Q: The target is a DUF3077 domain-containing protein from Pseudomonas, with this sequence: MSKTTYLTPQQLFEESMRNIARSTSPAEVDRAGNKAMDRFDALLLIGEIDLAQAGDWAMQACHKATDMLLLIREADQRAADGLEI

The binder is a 125-residue nanobody, which starts as: EVQLVESGGRLVRTGGSLRLSCAASGYTSSTGVMGWFRQAPGKEREVVAAIFLGGGTAWYADSVKGRFTISRDNAKNTVYLQMNSLKPEDTAVYYCARSGGGSYRFFLPGAYDYWGQGTQVTVSS

Predicted starting complex, target first:
């Protein structure tokens, strides 16, 4: 039997969350976050997840992306504050 | 150019219900996100609910979850906000907004390209 490459909706969600969590710049966060939203909406459109699940996943991805932006901003501020006058 | 017109805002009593409408003209895309925002006097504009127009994914602020429902009718280019169990703290000007692209930043006003003029909702005790 050939190995399948199909990912379940849950595996796609987890991949999306990992991609957001790996982001190291605001641009990467934006790309990963927007891709996650499009993916969840598409899964809803084709009936792979229901409305409640799509909304919950969107909230989680938005929250994760916001947390990553804060972490990146804090790291940038720390680097800037490390400059001596 | 996209124009958004809100309607349906009025005075209602605590515990009442109200349905807001946001009709879009000049643009017929079935993609993007539409949001409802509200602004009370002296406060910043805050997101209430959002809906992705492709599949209909919806999100709600915690303060309205379980009481408000966002929905869309893509054939009419219209988005609705059904507001139930209204409280005095829901008193605000309600704005609809639209972005042409997907955005994980749907809770931020800056993510939206087009705005309506607003409709006043007043909830009396």
């Amino acid at each position: 039997m050939s190995k399948t490459t199909y990912l379940t909706p849950q595996q796609l969600f987890e991949e999306s969350m990992r991609n957001i969590a790996r982001s190291t710049s605001p641009a990467e966060v934006d790309r990963a976050g927007n891709k996650a939203m499009d993916r969840f909406d598409a899964l809803l459109l084709i009936g792979e997840i229901d409305l409640a699940q799509a909304g919950d996943w969107a909230m989680q991805a938005c929250h994760k992306a916001t947390d990553m932006l804060l972490l990146i901003r804090e790291a940038d501020q720390r680097a800037a504050d490390g400059l001596e006058i | 150019e996209v124009q958004l017109v809100e309607s349906g805002g009025r005075l209602v009593r605590t515990g009442g219900s109200l349905r807001l409408s946001c009709a879009a003209s000049g643009y017929t895309s079935s993609t993007g996100v539409m949001g409802w925002f509200r602004q009370a006097p002296g406060k910043e504009r805050e997101v209430v609910a959002a809906i992705f127009l492709g599949g209909g994914t919806a999100w709600y602020a915690d303060s309205v979850k379980g009481r408000f429902t966002i929905s869309r009718d893509n054939a009419k280019n219209t988005v609705y906000l059904q507001m139930n169990s209204l409280k005095p703290e829901d008193t605000a000007v309600y704005y609809c907004a639209r972005s042409g692209g997907g955005s994980y930043r749907f809770f931020l006003p800056g993510a939206y390209d087009y705005w309506g003029q607003g409709t006043q909702v007043t909830v009396s005790s």

Where do the two meet?

A: On a helical face of the target. In the binder's CDR2, Phe52 rests on target Met37 and Asp41, while Gly55, Gly56 and Thr57 hydrogen-bond to that aspartate, and Trp59 lies against target Met59. In CDR3, Tyr104 reaches among the helices, Arg105 pairs with target Asp30, and Phe106 and Phe107 meet target Cys62. Numbering runs sequentially along each chain, with no antibody scheme. Every structure and verdict on binding here is computed rather than measured.

Q: Taking the best design so far as the parent each time, can the G55R mutant out-bind it?

A: No, it is predicted to fall short. Binder Gly55 hydrogen-bonds through its backbone to target Asp41. An arginine might seem a good partner for that acid, but the mutant has no reliable modelled placement. Glycine allows backbone shapes that other residues resist, and this loop may need one.

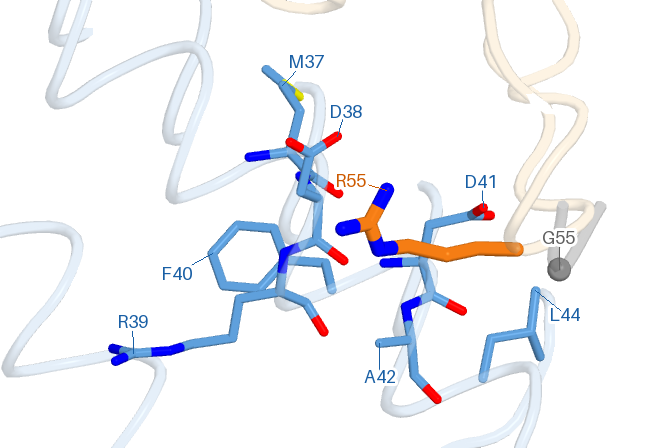
G55R laid onto the parent's pose, with the old residue gray, the new one orange and target residues, including Asp38, Asp41 and Leu44, blue. Each close-up shows one of several predicted models, with close polar atoms joined by dashes; the text goes by what most predictions agree on, which may be fewer bonds.

Q: Does S103D hold on to the target more tightly?

A: Seemingly not; its predicted grip loosens. Binder Ser103, in CDR3, only grazes target Asn34 and Met37. The aspartate's position is uncertain, but it plausibly brings negative charge too near target Asp38.

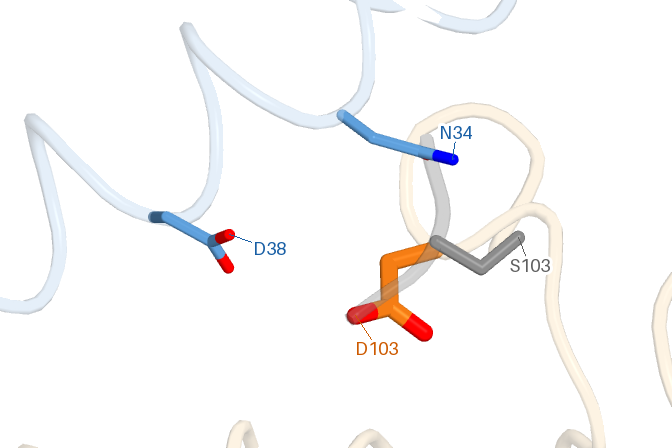
S103D with target Asn34 and Asp38.

Q: Is binding enhanced by R105F?

A: No, predicted binding is greatly diminished. Binder Arg105 forms a salt bridge with target Asp30, which phenylalanine cannot do. No dependable pose emerges, but a hydrophobic ring is probably a poor neighbor for that carboxylate.

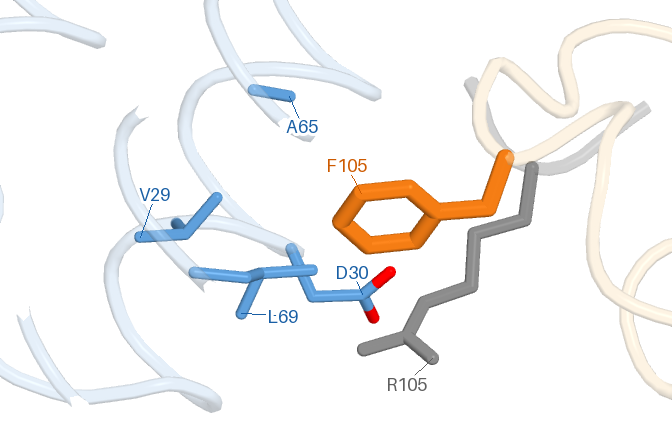
R105F with target Val29, Asp30, Ala65 and Leu69.

Q: Can T57R out-bind the parent?

A: No, it falls far short in the prediction. Binder Thr57 hydrogen-bonds to target Asp41 through both backbone and side chain, and sits against target Ala54. The mutant cannot be placed with confidence. A long, charged side chain may be hard to accommodate on the largely nonpolar surface there.

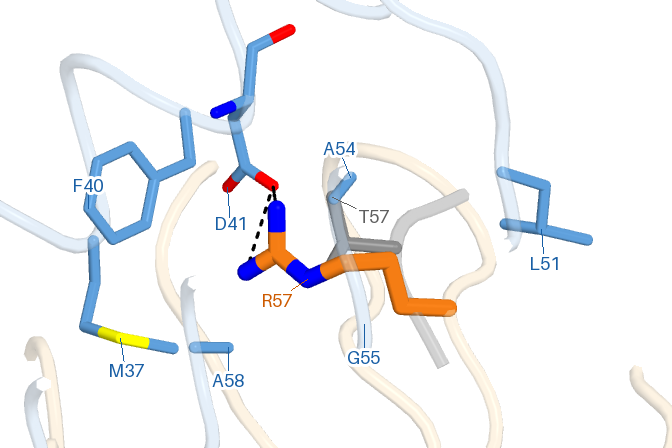
T57R with target Asp41, Leu51, Ala54 and Ala58.

Q: Does G55A give a tighter hold?

A: Seemingly not; the modelled hold is much looser. The parent's backbone bond from Gly55 to target Asp41 gives way to an uncertain arrangement. Since even a methyl group is costly, arginine's bulk alone is unlikely to explain the sensitivity of this position.

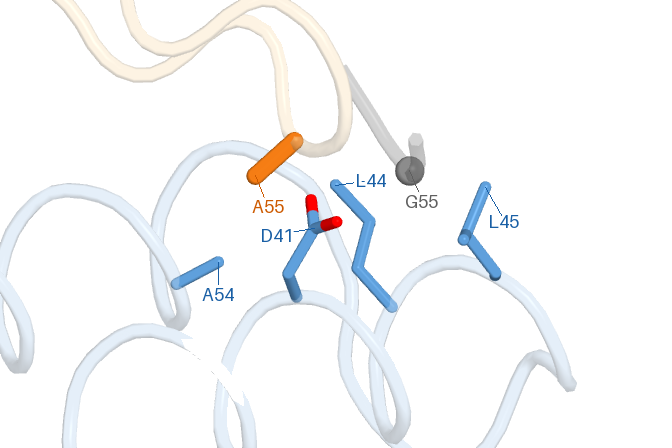
G55A with target Asp41, Leu44, Leu45 and Ala54.

Q: Does F107V enhance binding?

A: Yes, computed binding is enhanced, and this mutant becomes the parent. Binder Phe107 presses against target Cys62, whereas the smaller valine hardly reaches it. Less contact does not itself explain a gain, though removing the ring may let CDR3 settle more comfortably.

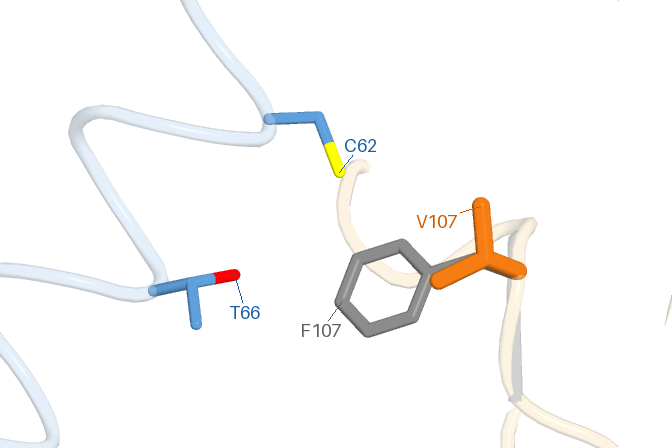
F107V with target Cys62 and Thr66.

Q: Can T57V beat this new parent?

A: No, it is expected to bind less well. Valine resembles threonine in shape but lacks the hydroxyl. It keeps the backbone bond to target Asp41 and touches target Asp41, Leu44 and Ala54, but the side-chain hydrogen bond goes. Binder Phe52 also loses its packing against target Asp41, as does binder Tyr104 against target Asn34. The added nonpolar contact apparently fails to repay these losses.

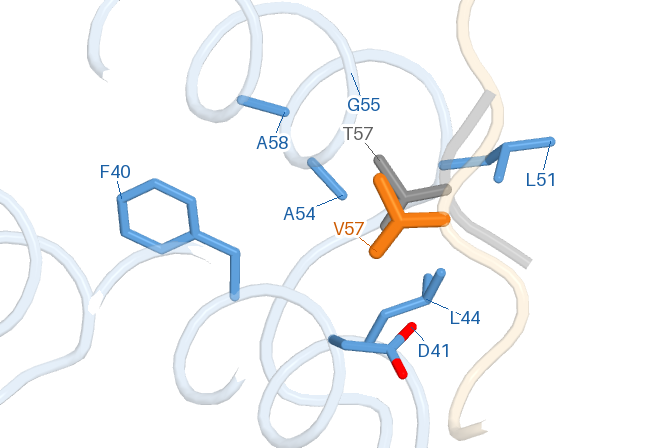
T57V with target Asp41, Leu44 and Ala54.

Q: Does T57F hold the target more tightly?

A: Seemingly yes, by the prediction, so T57F joins F107V in the parent. The ring spreads across target Ala54, Gly55 and Ala58, and binder Tyr104 gains contact with target Cys62. There are costs: binder positions 56 and 57 give up their hydrogen bonds to target Asp41, and binder Trp59 and Tyr104 ease off target Met59 and Asn34, respectively. Small residues leave a shallow patch on a helix, and covering it with a flat ring may be worth more than what is lost.

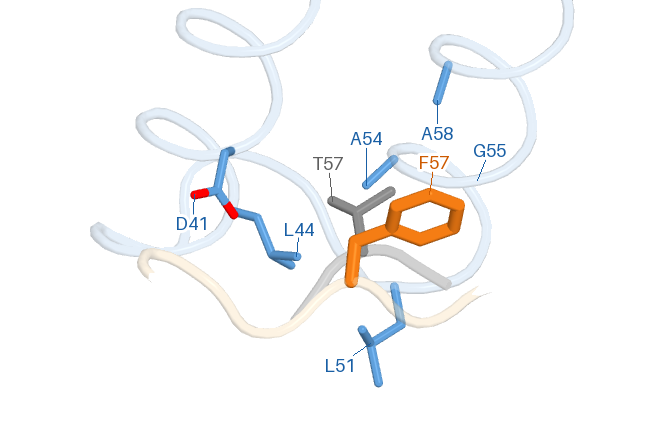
T57F with target Asp41, Ala54, Gly55 and Ala58.

Q: Is binding enhanced by F52V?

A: No, it is sharply diminished in the model. Binder Phe52 lies against target Met37 and Asp41, and the mutant finds no convincing pose. Valine is probably too short to replace an aromatic face against the methionine.

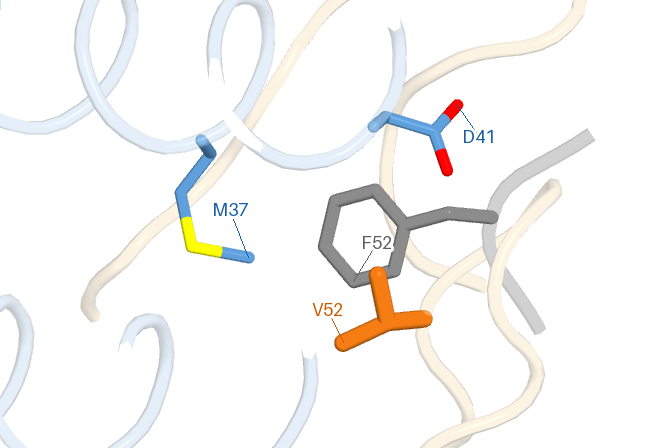
F52V with target Met37 and Asp41.

Q: Can Y104N out-bind the parent?

A: No, its predicted binding falls far short. Binder Tyr104 nestles against target Val29, Asp30, Gly33, Met37, Cys62, Ala65 and Leu69. Its hydroxyl bonds to target Asp30 and its backbone to target Asn34. The mutant's placement is unresolved, but asparagine, though able to hydrogen-bond, presumably lacks the reach and broad surface to fill this space between helices.

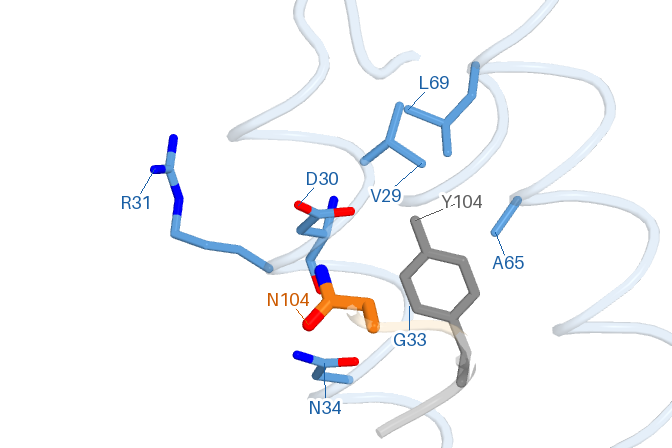
Y104N laid onto the parent's pose, with target Val29, Asp30, Gly33, Asn34, Ala65 and Leu69.

Q: Does W59I tighten the grip?

A: Seemingly not; the computed grip loosens greatly. In this parent, binder Trp59 only brushes target Met59, and isoleucine actually makes fuller contact with it. Elsewhere, however, binder Gly102 loses a backbone bond to target Asp38, and binder Tyr104 loses target Cys62. The tryptophan may help set how the whole binder sits, a role its direct contacts would not reveal.

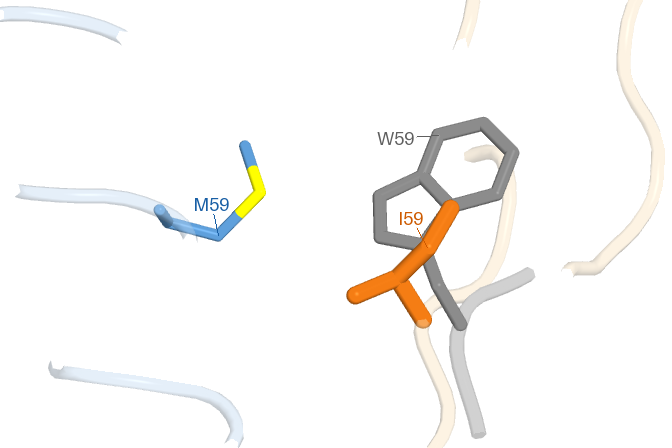
W59I with target Met59.

Q: Does R105L enhance binding?

A: No, predicted binding drops steeply. Binder Arg105 pairs with target Asp30 but also lies near the like charge of target Arg73. Leucine removes both attraction and repulsion, and yields no trustworthy pose. As with phenylalanine, a hydrophobic side chain seems ill suited to this charged spot.

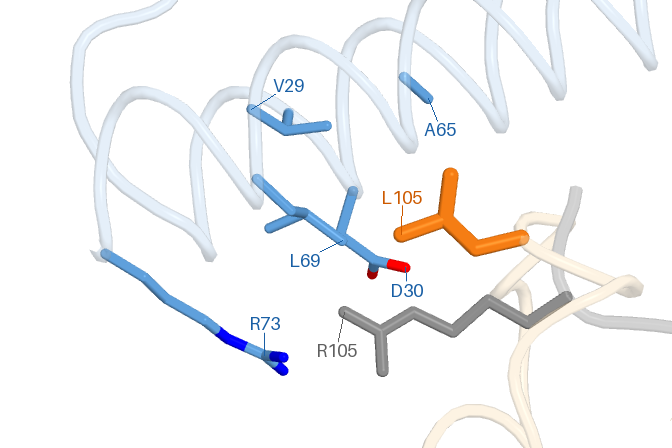
R105L with target Asp30, Leu69 and Arg73.

Q: Can G102R outdo the parent?

A: No, it is predicted to bind far worse. Binder Gly102, in CDR3, makes a backbone bond to target Asp38; arginine instead forms a salt bridge with target Asp30. Binder Phe57, Trp59 and Phe106 gain contact with target Leu44, Met59 and Ala58, respectively, while binder Phe52 loses target Asp41 and binder Tyr104 loses target Cys62. Such scattered changes suggest that the binder shifts, and that the new contacts are a poor trade for the original fit.

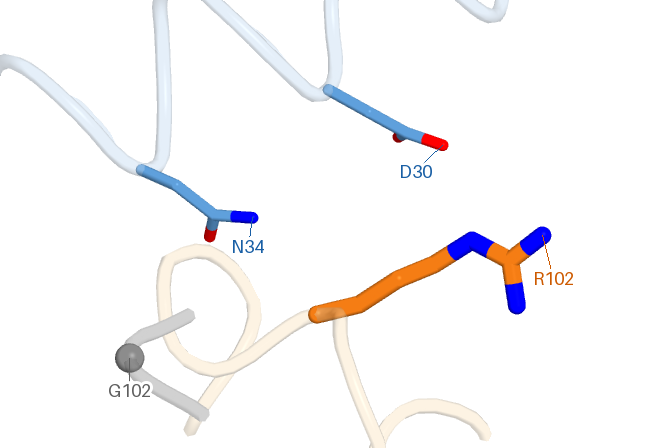
G102R with target Asp30 and Asn34, the parent laid onto the mutant's pose.

Q: Does S103F hold on more firmly?

A: Seemingly not; its modelled hold weakens a great deal. Binder Ser103 makes only glancing contact with target Asn34 and Met37, but that need not mean there is room to spare. With no reliable mutant pose, crowding is only a guess, although both aspartate and phenylalanine point to a preference for something small and neutral.

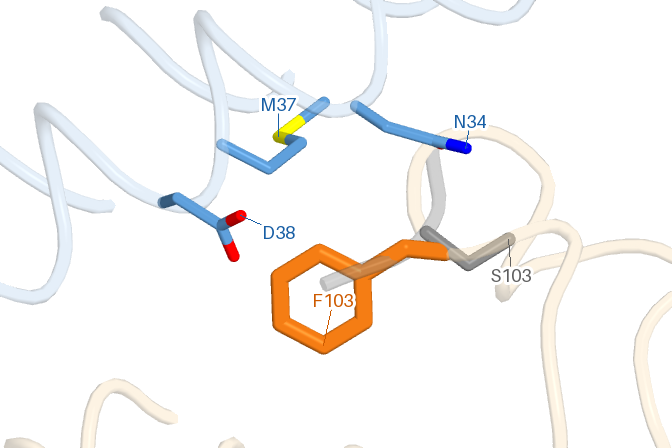
S103F with target Asn34, Met37 and Asp38.

Q: Is binding enhanced by F57M?

A: No, it is predicted to be diminished. Binder Phe57 covers target Ala54, Gly55 and Ala58, whereas methionine touches target Phe40, Asp41, Ala54 and Ala58. Backbone bonds from binder positions 56 and 57 to target Asp41 return, but binder Tyr104 loses target Cys62. A rigid ring seems to suit this patch better than a flexible chain, so hydrophobicity alone is probably not enough.

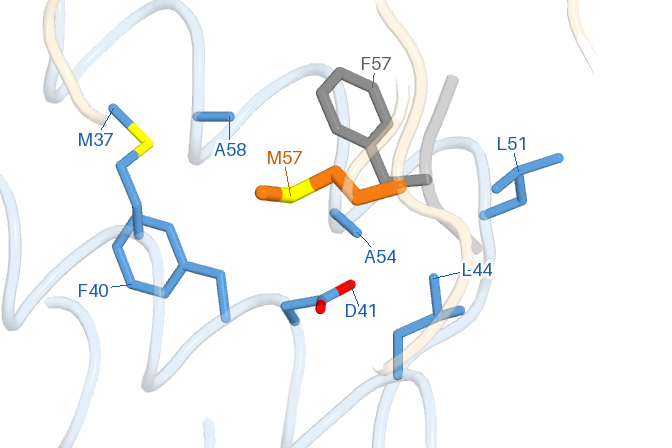
F57M with target Phe40, Asp41, Ala54 and Ala58.

Q: Can G55P out-bind the parent?

A: No, it is expected to fall far short. Binder Gly55 still offers its backbone to target Asp41 in this parent, and the mutant settles into no credible pose. Proline has no amide hydrogen to donate, and its ring restricts the backbone. Taken with arginine and alanine, that suggests a turn which depends on glycine's freedom.

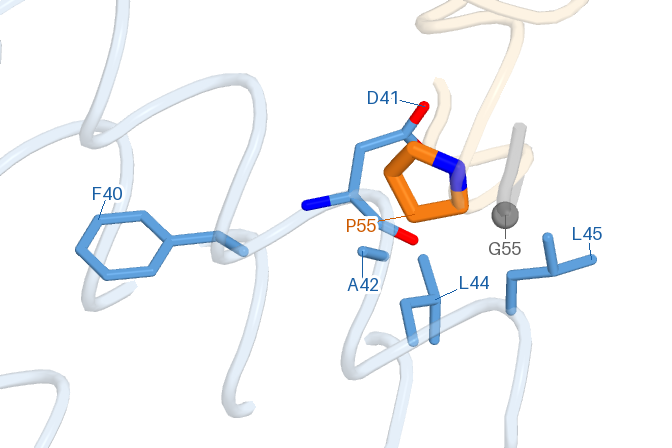
G55P laid onto the parent's pose, with target Asp41, Leu44 and Leu45.

Q: Does R105N hold on to the target more tightly?

A: Seemingly not; its grip loosens in the calculation. The salt bridge from binder Arg105 to target Asp30 disappears, and asparagine merely skims target Asn34. Any relief from moving charge away from target Arg73 appears insufficient. The penalty is milder than with leucine or phenylalanine, perhaps because a polar amide is more at home among charges.

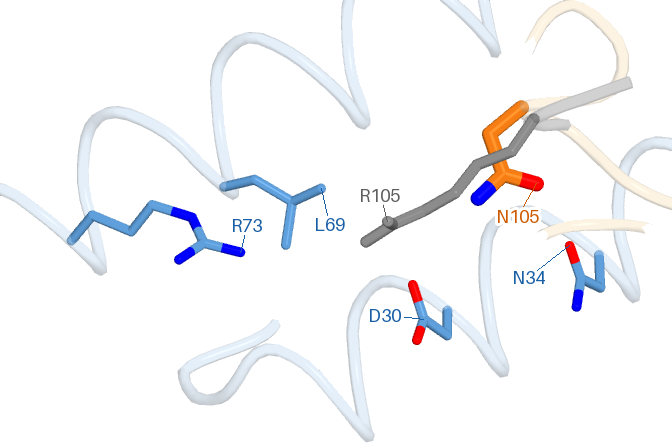
R105N with target Asp30, Asn34 and Arg73.

Q: Is binding enhanced by S99R?

A: Yes, predicted binding is enhanced, and S99R is carried into the parent. Binder Ser99, near the start of CDR3, has no lasting contact with the target, and arginine only just reaches target Asn34. Meanwhile binder Trp59 and Phe106 both close in on target Met59, and binder Phe57 slips off target Ala54. The direct contact is too slight to explain the gain. The mutation may adjust the loop's shape, or its positive charge may complement the target's nearby aspartates.

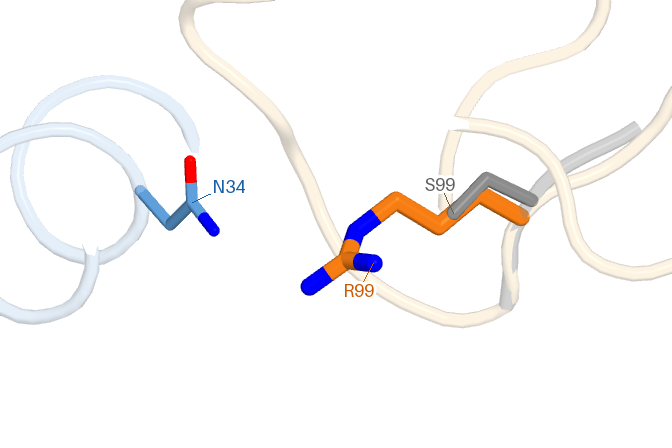
S99R with target Asn34.

Q: Can G55A, made on this parent, out-bind it?

A: No, its computed binding again falls far short. This time the mutant can be placed: binder Ala55 keeps glycine's backbone bond to target Asp41 and adds contact with target Leu44 and Leu45. Yet binder Phe52 loses target Asp41, and binder Phe106 loses target Met59. Keeping the hydrogen bond is evidently not enough, and the methyl group may strain the turn or nudge the binder out of its seat.

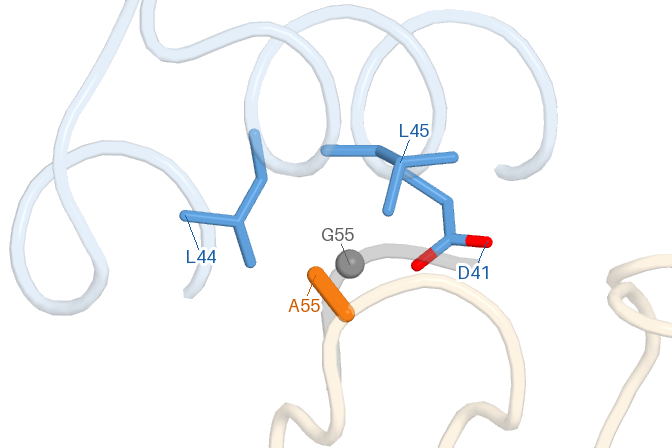
G55A with target Asp41, Leu44 and Leu45.

Q: Which design comes out best overall?

A: The T57F/S99R/F107V mutant, which is predicted to bind far better than the starting design, although confidence in its modelled interface is only moderate. Its sequence is: EVQLVESGGRLVRTGGSLRLSCAASGYTSSTGVMGWFRQAPGKEREVVAAIFLGGGFAWYADSVKGRFTISRDNAKNTVYLQMNSLKPEDTAVYYCARRGGGSYRFVLPGAYDYWGQGTQVTVSS

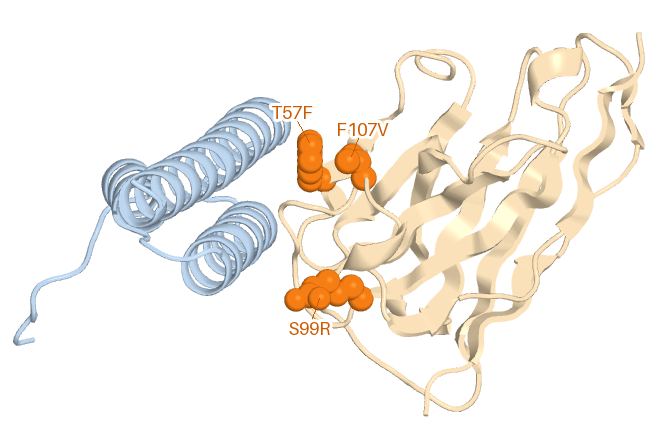
The whole final complex, with the target pale blue, the binder pale orange and the side chains of T57F/S99R/F107V as orange spheres.

Q: So what does this target want from a binder?

A: The predictions favor aromatic side chains laid against its helices, with polar contacts to its aspartates alongside. Binder Tyr104 makes the broadest contact, filling the space between helices while bonding to target Asp30 and Asn34. Binder Phe52 covers target Met37, and binder Trp59 meets target Met59, as does the untested Phe106. The smaller replacements tried at binder positions 52, 59 and 104 all cost heavily. At binder position 57, phenylalanine over target Gly55 and Ala58 is preferred to threonine, valine, methionine or arginine.

They also favor arginine at binder position 105, paired with target Asp30, and glycine at binder positions 55 and 102, where the backbone meets target Asp41 and Asp38, respectively. Small, neutral serine suits binder position 103. Valine at 107 and arginine at 99 both help while hardly touching the target, so their effects are probably indirect.

The changes they disfavor are side chains on those two glycines, bulk or negative charge at binder position 103, and hydrophobic residues at 105. Nor is this acidic face a general invitation to add arginine, which helps at binder position 99 but lowers predicted binding at 55, 57 and 102.